# Reading a minibinder interface on carbonyl reductase 1

Target, isoform 2 of carbonyl reductase [NADPH] 1: MSSGIHVALVTGGNKGIGLAIVRDLCRLFSGDVVLTARDVTRGQAAVQQLQAEGLSPRFHQLDIDDLQSIRALRDFLRKEYGGLDVLVNNAGIAFKVADPTPFHIQAEVTMKTNFFGTRDVCTELLPLIKPQASCVLSAWSCLSQNPSGGKSKPLAWFTEMSIICRCLTLGPF

Starting binder: NRRRRIVKNFFEEMDEAMEYFYEWAVDEFEDDGDDEFLERFVKKFKEYYEEFLEWQEEELKKF

In silico complex, binder last:
């Protein structure tokens, strides 16, 4: 019967857009919402913040650069829920505009972490997607705030509402 | 087929994000006049993008 509980997972859910997505899912999604974060302390603090708002997310640690961390999450989802209904790929890094790190390093680190980390998460978690799953989404699209796509940083993202609307329109969710 | 469609749509989103990242990075290298790093980035990005396309194809076979 554990496989009858619906579950939504947000990578990088402890701050920013990820936290906003978790908050909205807690209000709109009829199953459990799992907030994930690389840092356990920050993730637990984010859960406490949402609990103070009357919401009940669950927490699980996830570092998308750590295959053992990803596999632990996979096993948790399989055991507790029999799979996964919603996956929001939000985890990633962004360098601030004025960051002194040389640009070629910023590009390399961004590419490795955001794309290959998300690839590894997908490799382990996509097999868990339930037949009645609602959606798998990326929150780190570069298209959000500058439609021209010019000089904006690549992590300018979908608005929280756009992501939730896409989840809600894809299925019985 | 529903799961396959959902995964395929997500892969299309990844492709768009990677292409946008590429365009942004190339613009930054050209603005800075870093021809050596531009050539290195373009080569490495092409290798990674090909690897991603192969990975996507293999993942879709599972559905």
């Amino acid at each position: 019967m554990s496989s009858g509980i619906h579950v939504a997972l947000v990578t990088g859910g402890n701050k920013g857009i990820g936290l906003a997505i978790v908050r909205d899912l807690c209000r709109l999604f009829s199953g459990d919402v799992v907030l994930t974060a690389r840092d356990v302390t920050r993730g637990q603090a984010a859960v406490q913040q949402l609990q103070a708002e009357g919401l009940s997310p669950r927490f699980h640690q996830l570092d998308i650069d750590d295959l053992q961390s990803i596999r632990a999450l996979r096993d948790f989802l399989r055991k507790e829920y029999g799979g996964l209904d919603v996956l929001v790929n939000n985890a990633g890094i962004a360098f601030k505009v004025a960051d002194p790190t040389p640009f070629h390093i910023q590009a390399e680190v961004t590419m490795k972490t955001n794309f290959f980390g998300t690839r590894d998460v997908c490799t382990e978690l996509l097999p868990l997607i339930k037949p009645q799953a609602s959606c798998v989404l990326s929150a780190w699209s570069c298209l959000s705030q500058n439609p021209s796509g010019g000089k904006s940083k690549p992590l300018a993202w979908f608005t929280e509402m756009s992501i939730i609307c896409r989840c809600l329109t894809l299925g019985p969710f | 087929n529903r799961r396959r469609r959902i995964v395929k749509n997500f892969f299309e989103e990844m492709d768009e994000a990677m292409e946008y990242f590429y365009e942004w990075a190339v613009d930054e290298f050209e603005d800075d006049g870093d021809d050596e790093f531009l050539e290195r980035f373009v080569k490495k990005f092409k290798e990674y993008y090909e690897e991603f396309l192969e990975w996507q194809e293999e993942e879709l076979k599972k559905f």

The 63-residue binder lays two helices across a largely hydrophobic site. One side is a helical stretch of the target running from Phe103 past Met111 and Phe115 to Leu126. Beside it lie a strand, Cys135 to Ser138, and loops carrying Trp140 and Pro154. Below, residues numbered up to 63 belong to the binder, and all higher numbers to the target.

Every structure and effect described here comes from computational prediction, not experiment. Each candidate is made from, and compared with, the parent sequence, meaning the best design up to that point.

## 1. Positions 45 and 63

The first candidate changes phenylalanine 45 to leucine and phenylalanine 63 to leucine. It is predicted to be a weaker binder than the parent.

Phe45, in the second helix, rests against target Met111, and the terminal Phe63 against Leu126. Leu45 only grazes its partner, Leu63 makes no lasting contact, and Phe41 also leaves Met111. Leucine is hydrophobic too, but apparently lacks the reach of these rings.

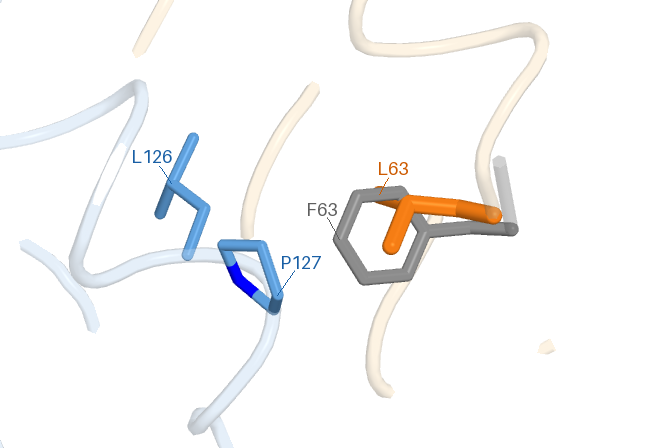
Phenylalanine 63 to leucine near target Leu126 and Pro127, with the old side chain gray, the new one orange and target residues blue. The close-ups each come from a single predicted structure, whose polar contacts are dashed; the text goes by what most predictions agree on, which may be fewer bonds.

## 2. Positions 10 and 44

Changing phenylalanine 10 to leucine and lysine 44 to leucine is a predicted gain for binding.

In the first helix, Leu10 keeps the ring's contacts with the target strand from Val136 to Ser138, and trades Asn89 and Cys122 for Leu126. Leu44 still lies against Glu108 and Met111. It cannot form lysine's salt bridge to Glu108, but binder Arg40 takes that over. A nonpolar neighbor may suit Met111, though either substitution could be responsible. This candidate becomes the parent sequence.

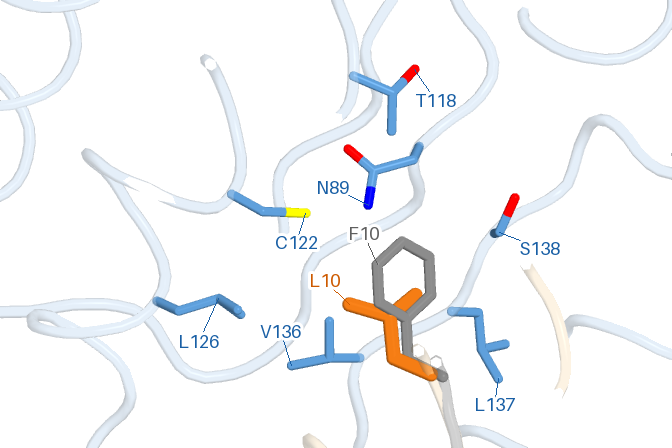
Phenylalanine 10 to leucine among target residues including Cys122, Leu126 and Val136 to Ser138.

## 3. Positions 25 and 48

Together, alanine 25 to phenylalanine and tyrosine 48 to tryptophan produce weaker predicted binding.

Ala25 touches only target Phe103, while Phe25 also reaches His104 and Ala107. However, Phe29 loses His104 and Phe41 loses Ala107, so the new ring seems to displace its neighbors. Trp48 meets Met111 and Phe116 as tyrosine does, while Glu51 slips off Phe116. The parent stays.

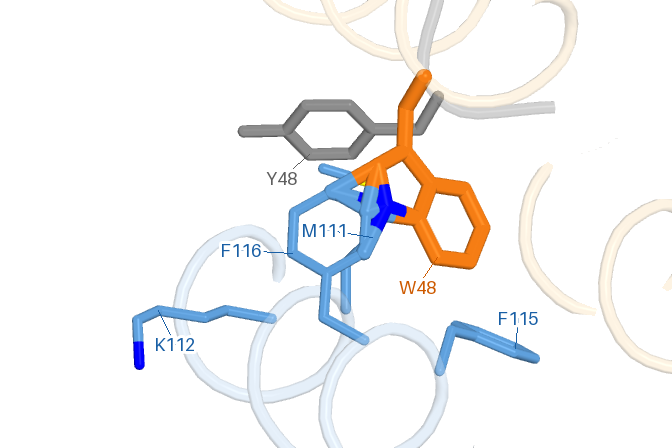
Tyrosine 48 to tryptophan beside target Met111, Lys112, Phe115 and Phe116.

## 4. Positions 13 and 31

With glutamate 13 to tyrosine and aspartate 31 to lysine, predicted affinity stays at about the parent's level.

Glu13 makes a hydrogen bond to the backbone of target Ser138 and a salt bridge with Arg166. Tyr13 keeps the hydrogen bond and lies against Ser138 and Ala139, perhaps offsetting the lost charge pair. Neither residue at position 31 holds a contact. The substitutions are not kept.

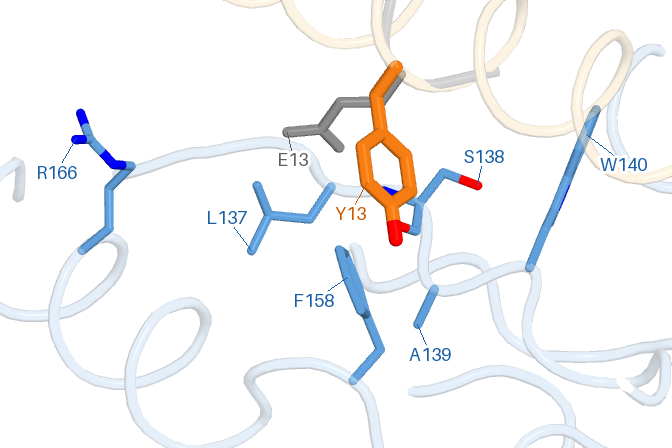
Glutamate 13 to tyrosine near target Ser138, Ala139 and Arg166.

## 5. Positions 41 and 62

This candidate carries phenylalanine 41 to valine and lysine 62 to arginine. It is modelled as a much weaker binder.

Phe41 covers target Ala107 and Met111, which the short valine cannot reach, and the Arg40 salt bridge to Glu108 also disappears. Where Lys62 just brushes Thr123, Arg62 hydrogen-bonds to its backbone and touches Pro127. Since position 62 gains contacts, the missing ring is the likelier cause.

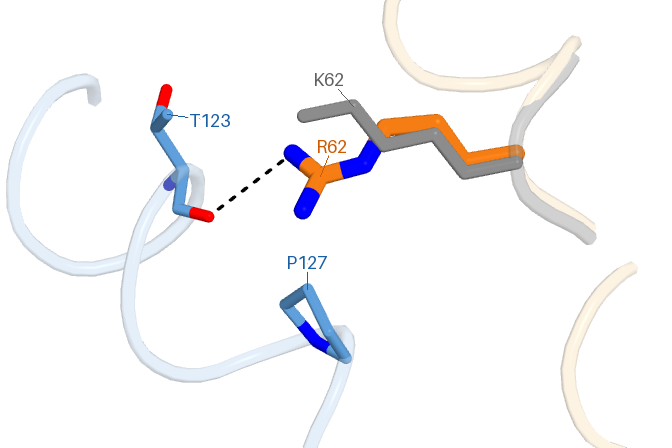
Lysine 62 to arginine beside target Thr123 and Pro127.

## 6. Positions 17 and 45

Alanine 17 to tryptophan with phenylalanine 45 to asparagine is a large predicted loss for binding.

In the parent, Ala17 sits against target Trp140 and Phe45 against Met111. The candidate cannot be placed reliably on the target, so its contacts are unknown. Tryptophan may be too bulky for alanine's space, and polar asparagine is a poor replacement for a hydrophobic ring. Either could be enough.

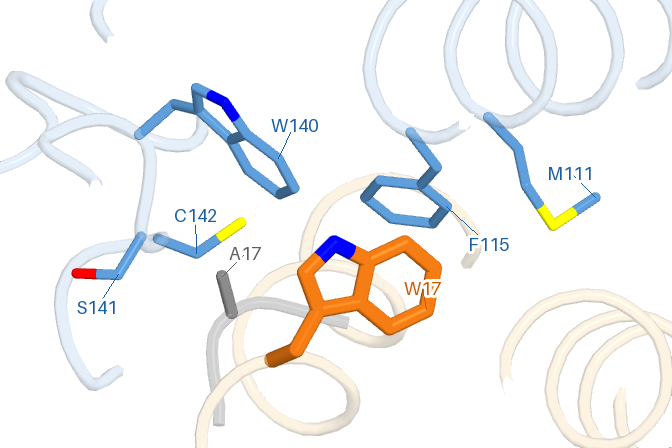
Alanine 17 to tryptophan, overlaid on the parent's pose, near target Phe115 and Trp140.

## 7. Positions 18 and 52

Methionine 18 to arginine and phenylalanine 52 to tyrosine jointly produce far weaker computed binding.

Both original residues touch target Phe115. Arg18 stays there and reaches Trp140, but brings a charge into aromatic surroundings. Tyr52 leaves Phe115 for Arg119, and Glu51 loses Phe116. Adding polar groups around this hydrophobic patch is a plausible cost.

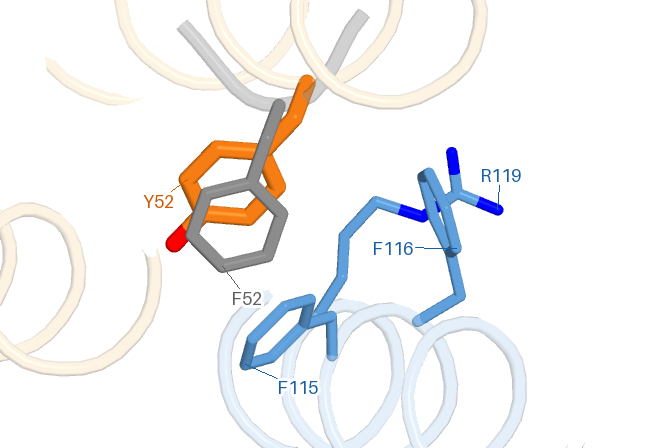
Phenylalanine 52 to tyrosine beside target Phe115, Phe116 and Arg119.

## 8. Positions 2 and 55

After arginine 2 to glutamine and tryptophan 55 to tyrosine, predicted affinity falls far below the parent's.

Arg2 hydrogen-bonds to the backbone of target Ala133 and Leu170. Trp55 lies against Arg119 and Cys122 and hydrogen-bonds to Thr123. The model finds no dependable arrangement for the new complex. Tyrosine may be unable to match tryptophan's combination of a broad face and a well-placed donor, but this pair cannot establish that.

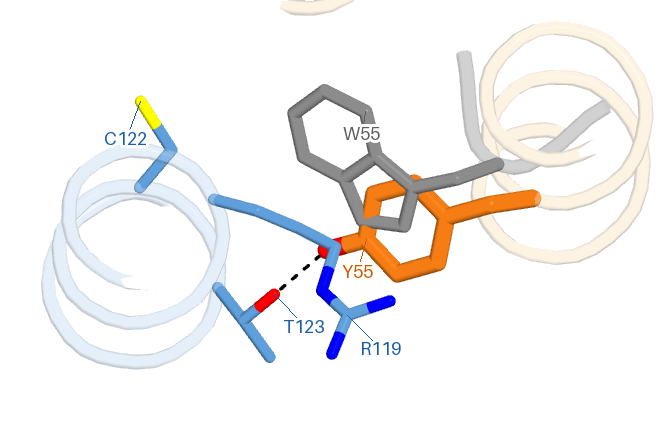
Tryptophan 55 to tyrosine near target Arg119, Cys122 and Thr123.

## 9. Positions 6 and 37

The next candidate changes isoleucine 6 to leucine and phenylalanine 37 to glycine. It is predicted to be the stronger binder.

Ile6 contacts target Cys135 and Val136, whereas Leu6 shifts toward Ala133. Gly37 gives up the ring's contact with His104, and Arg2 loses its bond to Leu170. These contacts do not explain the gain, although leucine generally suits a helix better than isoleucine. Both substitutions enter the parent sequence.

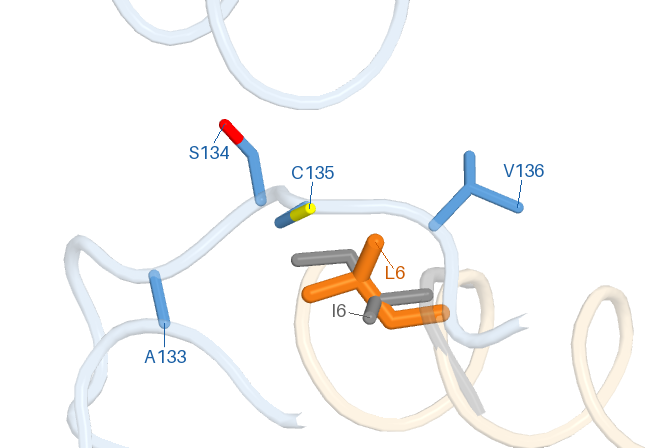
Isoleucine 6 to leucine along target Ala133 to Val136.

## 10. Positions 10 and 13

Leucine 10 to methionine with glutamate 13 to leucine is roughly neutral for predicted binding.

Flexible Met10 keeps target Leu126 and Leu137 and adds Cys122, Val136 and Ser138. Leu13 exchanges glutamate's bonds to Ser138 and Arg166 for contact with Trp157. Extra nonpolar contact may balance the lost polar bonds. The parent is unchanged.

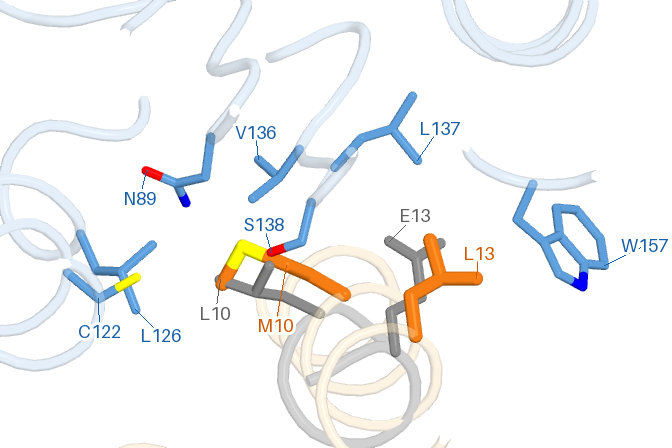
Leucine 10 to methionine and glutamate 13 to leucine near target Cys122, Leu126, Val136 to Ser138 and Trp157.

## 11. Positions 2 and 28

Arginine 2 to tyrosine and glutamate 28 to valine leave computed binding essentially unaltered.

Tyr2 hydrogen-bonds to the backbone of target Ala133, as arginine does, and Val28 takes over glutamate's contact with Phe103. Neither contact seems to need a charge. The candidate is set aside.

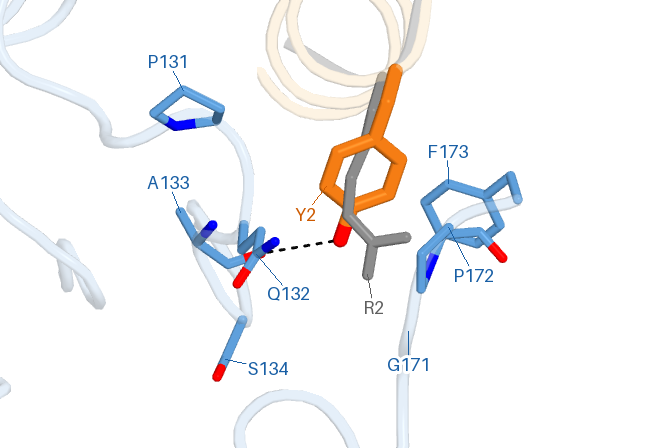
Arginine 2 to tyrosine beside target Pro131 to Ser134 and Gly171 to Phe173.

## 12. Positions 2 and 24

With arginine 2 to histidine and tryptophan 24 to tyrosine, the parent's predicted affinity is about retained.

His2 also keeps the bond to target Ala133, and Tyr24 preserves the aromatic contact with Phe103. The Arg40 salt bridge is lost, while Tyr48 gains Lys112. The parent stays. Position 2's tolerance hints that Trp55 mattered more in candidate 8, although glutamine was never tested alone.

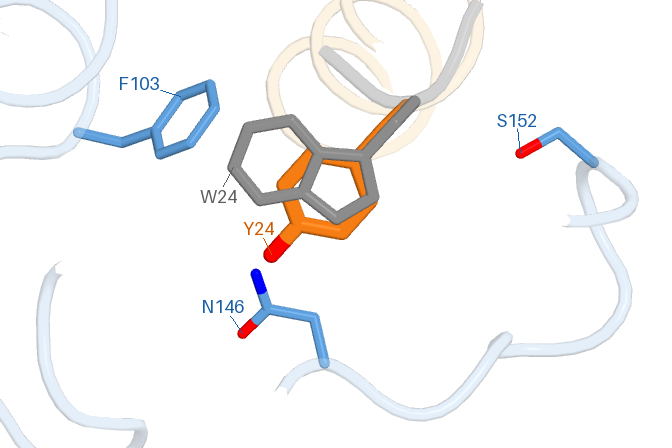
Tryptophan 24 to tyrosine near target Phe103, Asn146 and Ser152.

## 13. Positions 14 and 17

This candidate combines methionine 14 to phenylalanine with alanine 17 to glycine. It is modelled as neither clearly stronger nor weaker.

Met14 touches target Thr118, and Phe14 extends to Cys122, Ser138 and Trp140 as well. Position 17 makes only glancing contacts before and after. Glycine tends to destabilize helices and could cancel a benefit from the ring. Neither is kept.

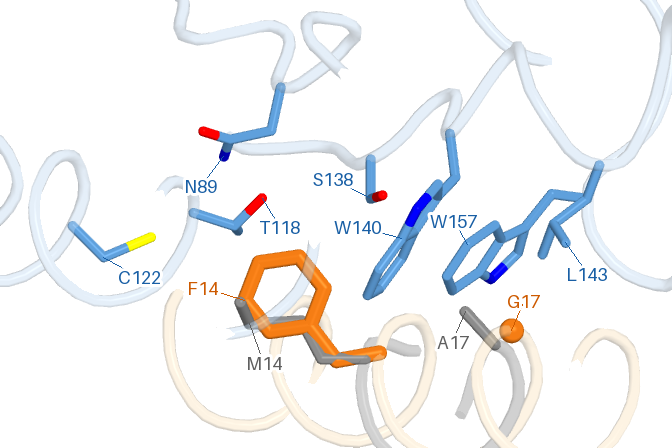
Methionine 14 to phenylalanine and alanine 17 to glycine near target Thr118, Cys122, Ser138 and Trp140.

## 14. Positions 17 and 20

Alanine 17 to serine with tyrosine 20 to aspartate is predicted to make little difference to binding.

Ala17 only skims target Phe115, while the similarly small Ser17 settles against Trp140. Asp20 abandons tyrosine's contacts with Lys153 and Leu155, suggesting that this loop contact contributes little. The parent stands.

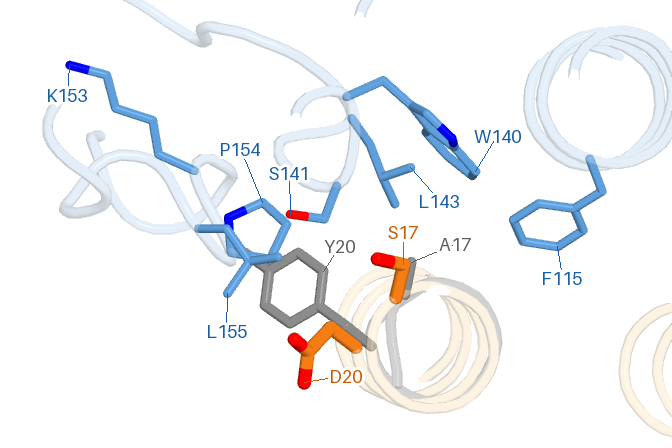
Tyrosine 20 to aspartate and alanine 17 to serine near target Phe115, Trp140 and Lys153 to Leu155.

## 15. Positions 40 and 41

Arginine 40 to glutamate and phenylalanine 41 to tyrosine produce weaker predicted binding.

Glu40 loses the salt bridge to target Glu108 and puts a like charge nearby. Tyr41 still covers Ala107 and Met111. Because candidate 12 loses the same bridge without a net penalty, charge repulsion or the added hydroxyl may matter more than the bridge itself.

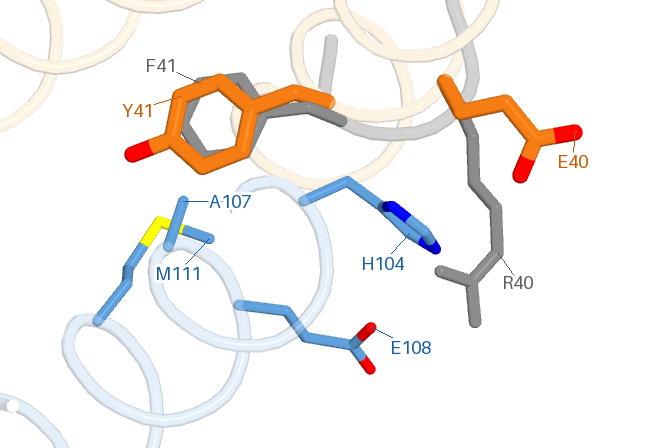
Phenylalanine 41 to tyrosine and arginine 40 to glutamate beside target His104, Ala107, Glu108 and Met111.

## 16. Positions 14 and 59

With methionine 14 to leucine and glutamate 59 to methionine, predicted affinity improves over the parent's.

Leu14 keeps target Thr118 and adds Ser138. Glu59 scarcely reaches Cys122 and Thr123, whereas Met59 lies against Thr123 and Leu126, plausibly a better match for that nonpolar surface. Arg2 also regains its bond to Leu170. The two substitutions are carried forward together.

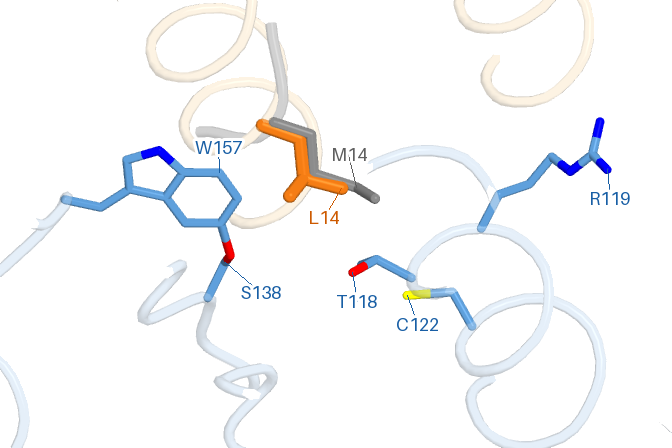
Methionine 14 to leucine near target Thr118, Cys122 and Ser138.

## What the target wants

Candidate 16 is the best design overall: NRRRRLVKNLFEELDEAMEYFYEWAVDEFEDDGDDEGLERFVKLFKEYYEEFLEWQEEMLKKF

It carries Leu6, Leu10, Leu14, Gly37, Leu44 and Met59. Its interface is modelled with confidence, and its predicted binding is far better than the starting binder's.

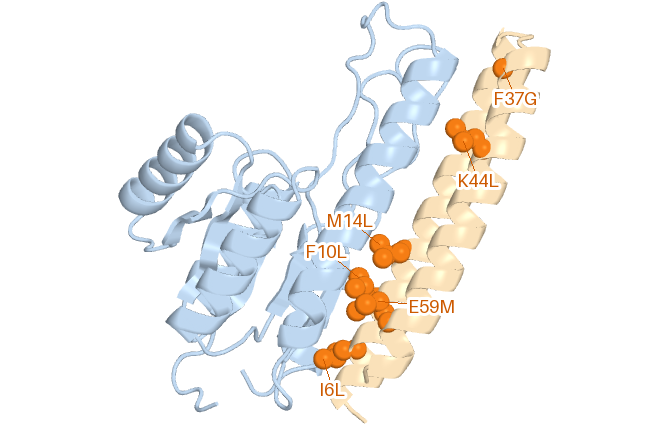
The final complex, with the target pale blue, the binder pale orange and side chains that differ from the start as orange spheres.

Because substitutions come in pairs, individual preferences remain inferences. The predictions favor an aromatic core along the target's helical face: Phe41, Phe45 and Tyr48 around Met111, Phe52 at Phe115, and Trp55 at Arg119, Cys122 and Thr123. Phe21 also spans Ala107 to Phe115, but is untested.

Around that core, they favor aliphatic side chains: leucines at 6, 10 and 14 along the target strand, leucine at 44 beside Met111, and methionine at 59, which joins Phe63 at Leu126. Small residues suit 17 and 25, while 2, 13, 20, 24, 28 and 31 tolerate the changes tried.

The predictions argue against shrinking the rings at 41, 45, 55 and 63, crowding 17 or 25, adding polar groups near target Phe115, and placing a negative charge opposite Glu108.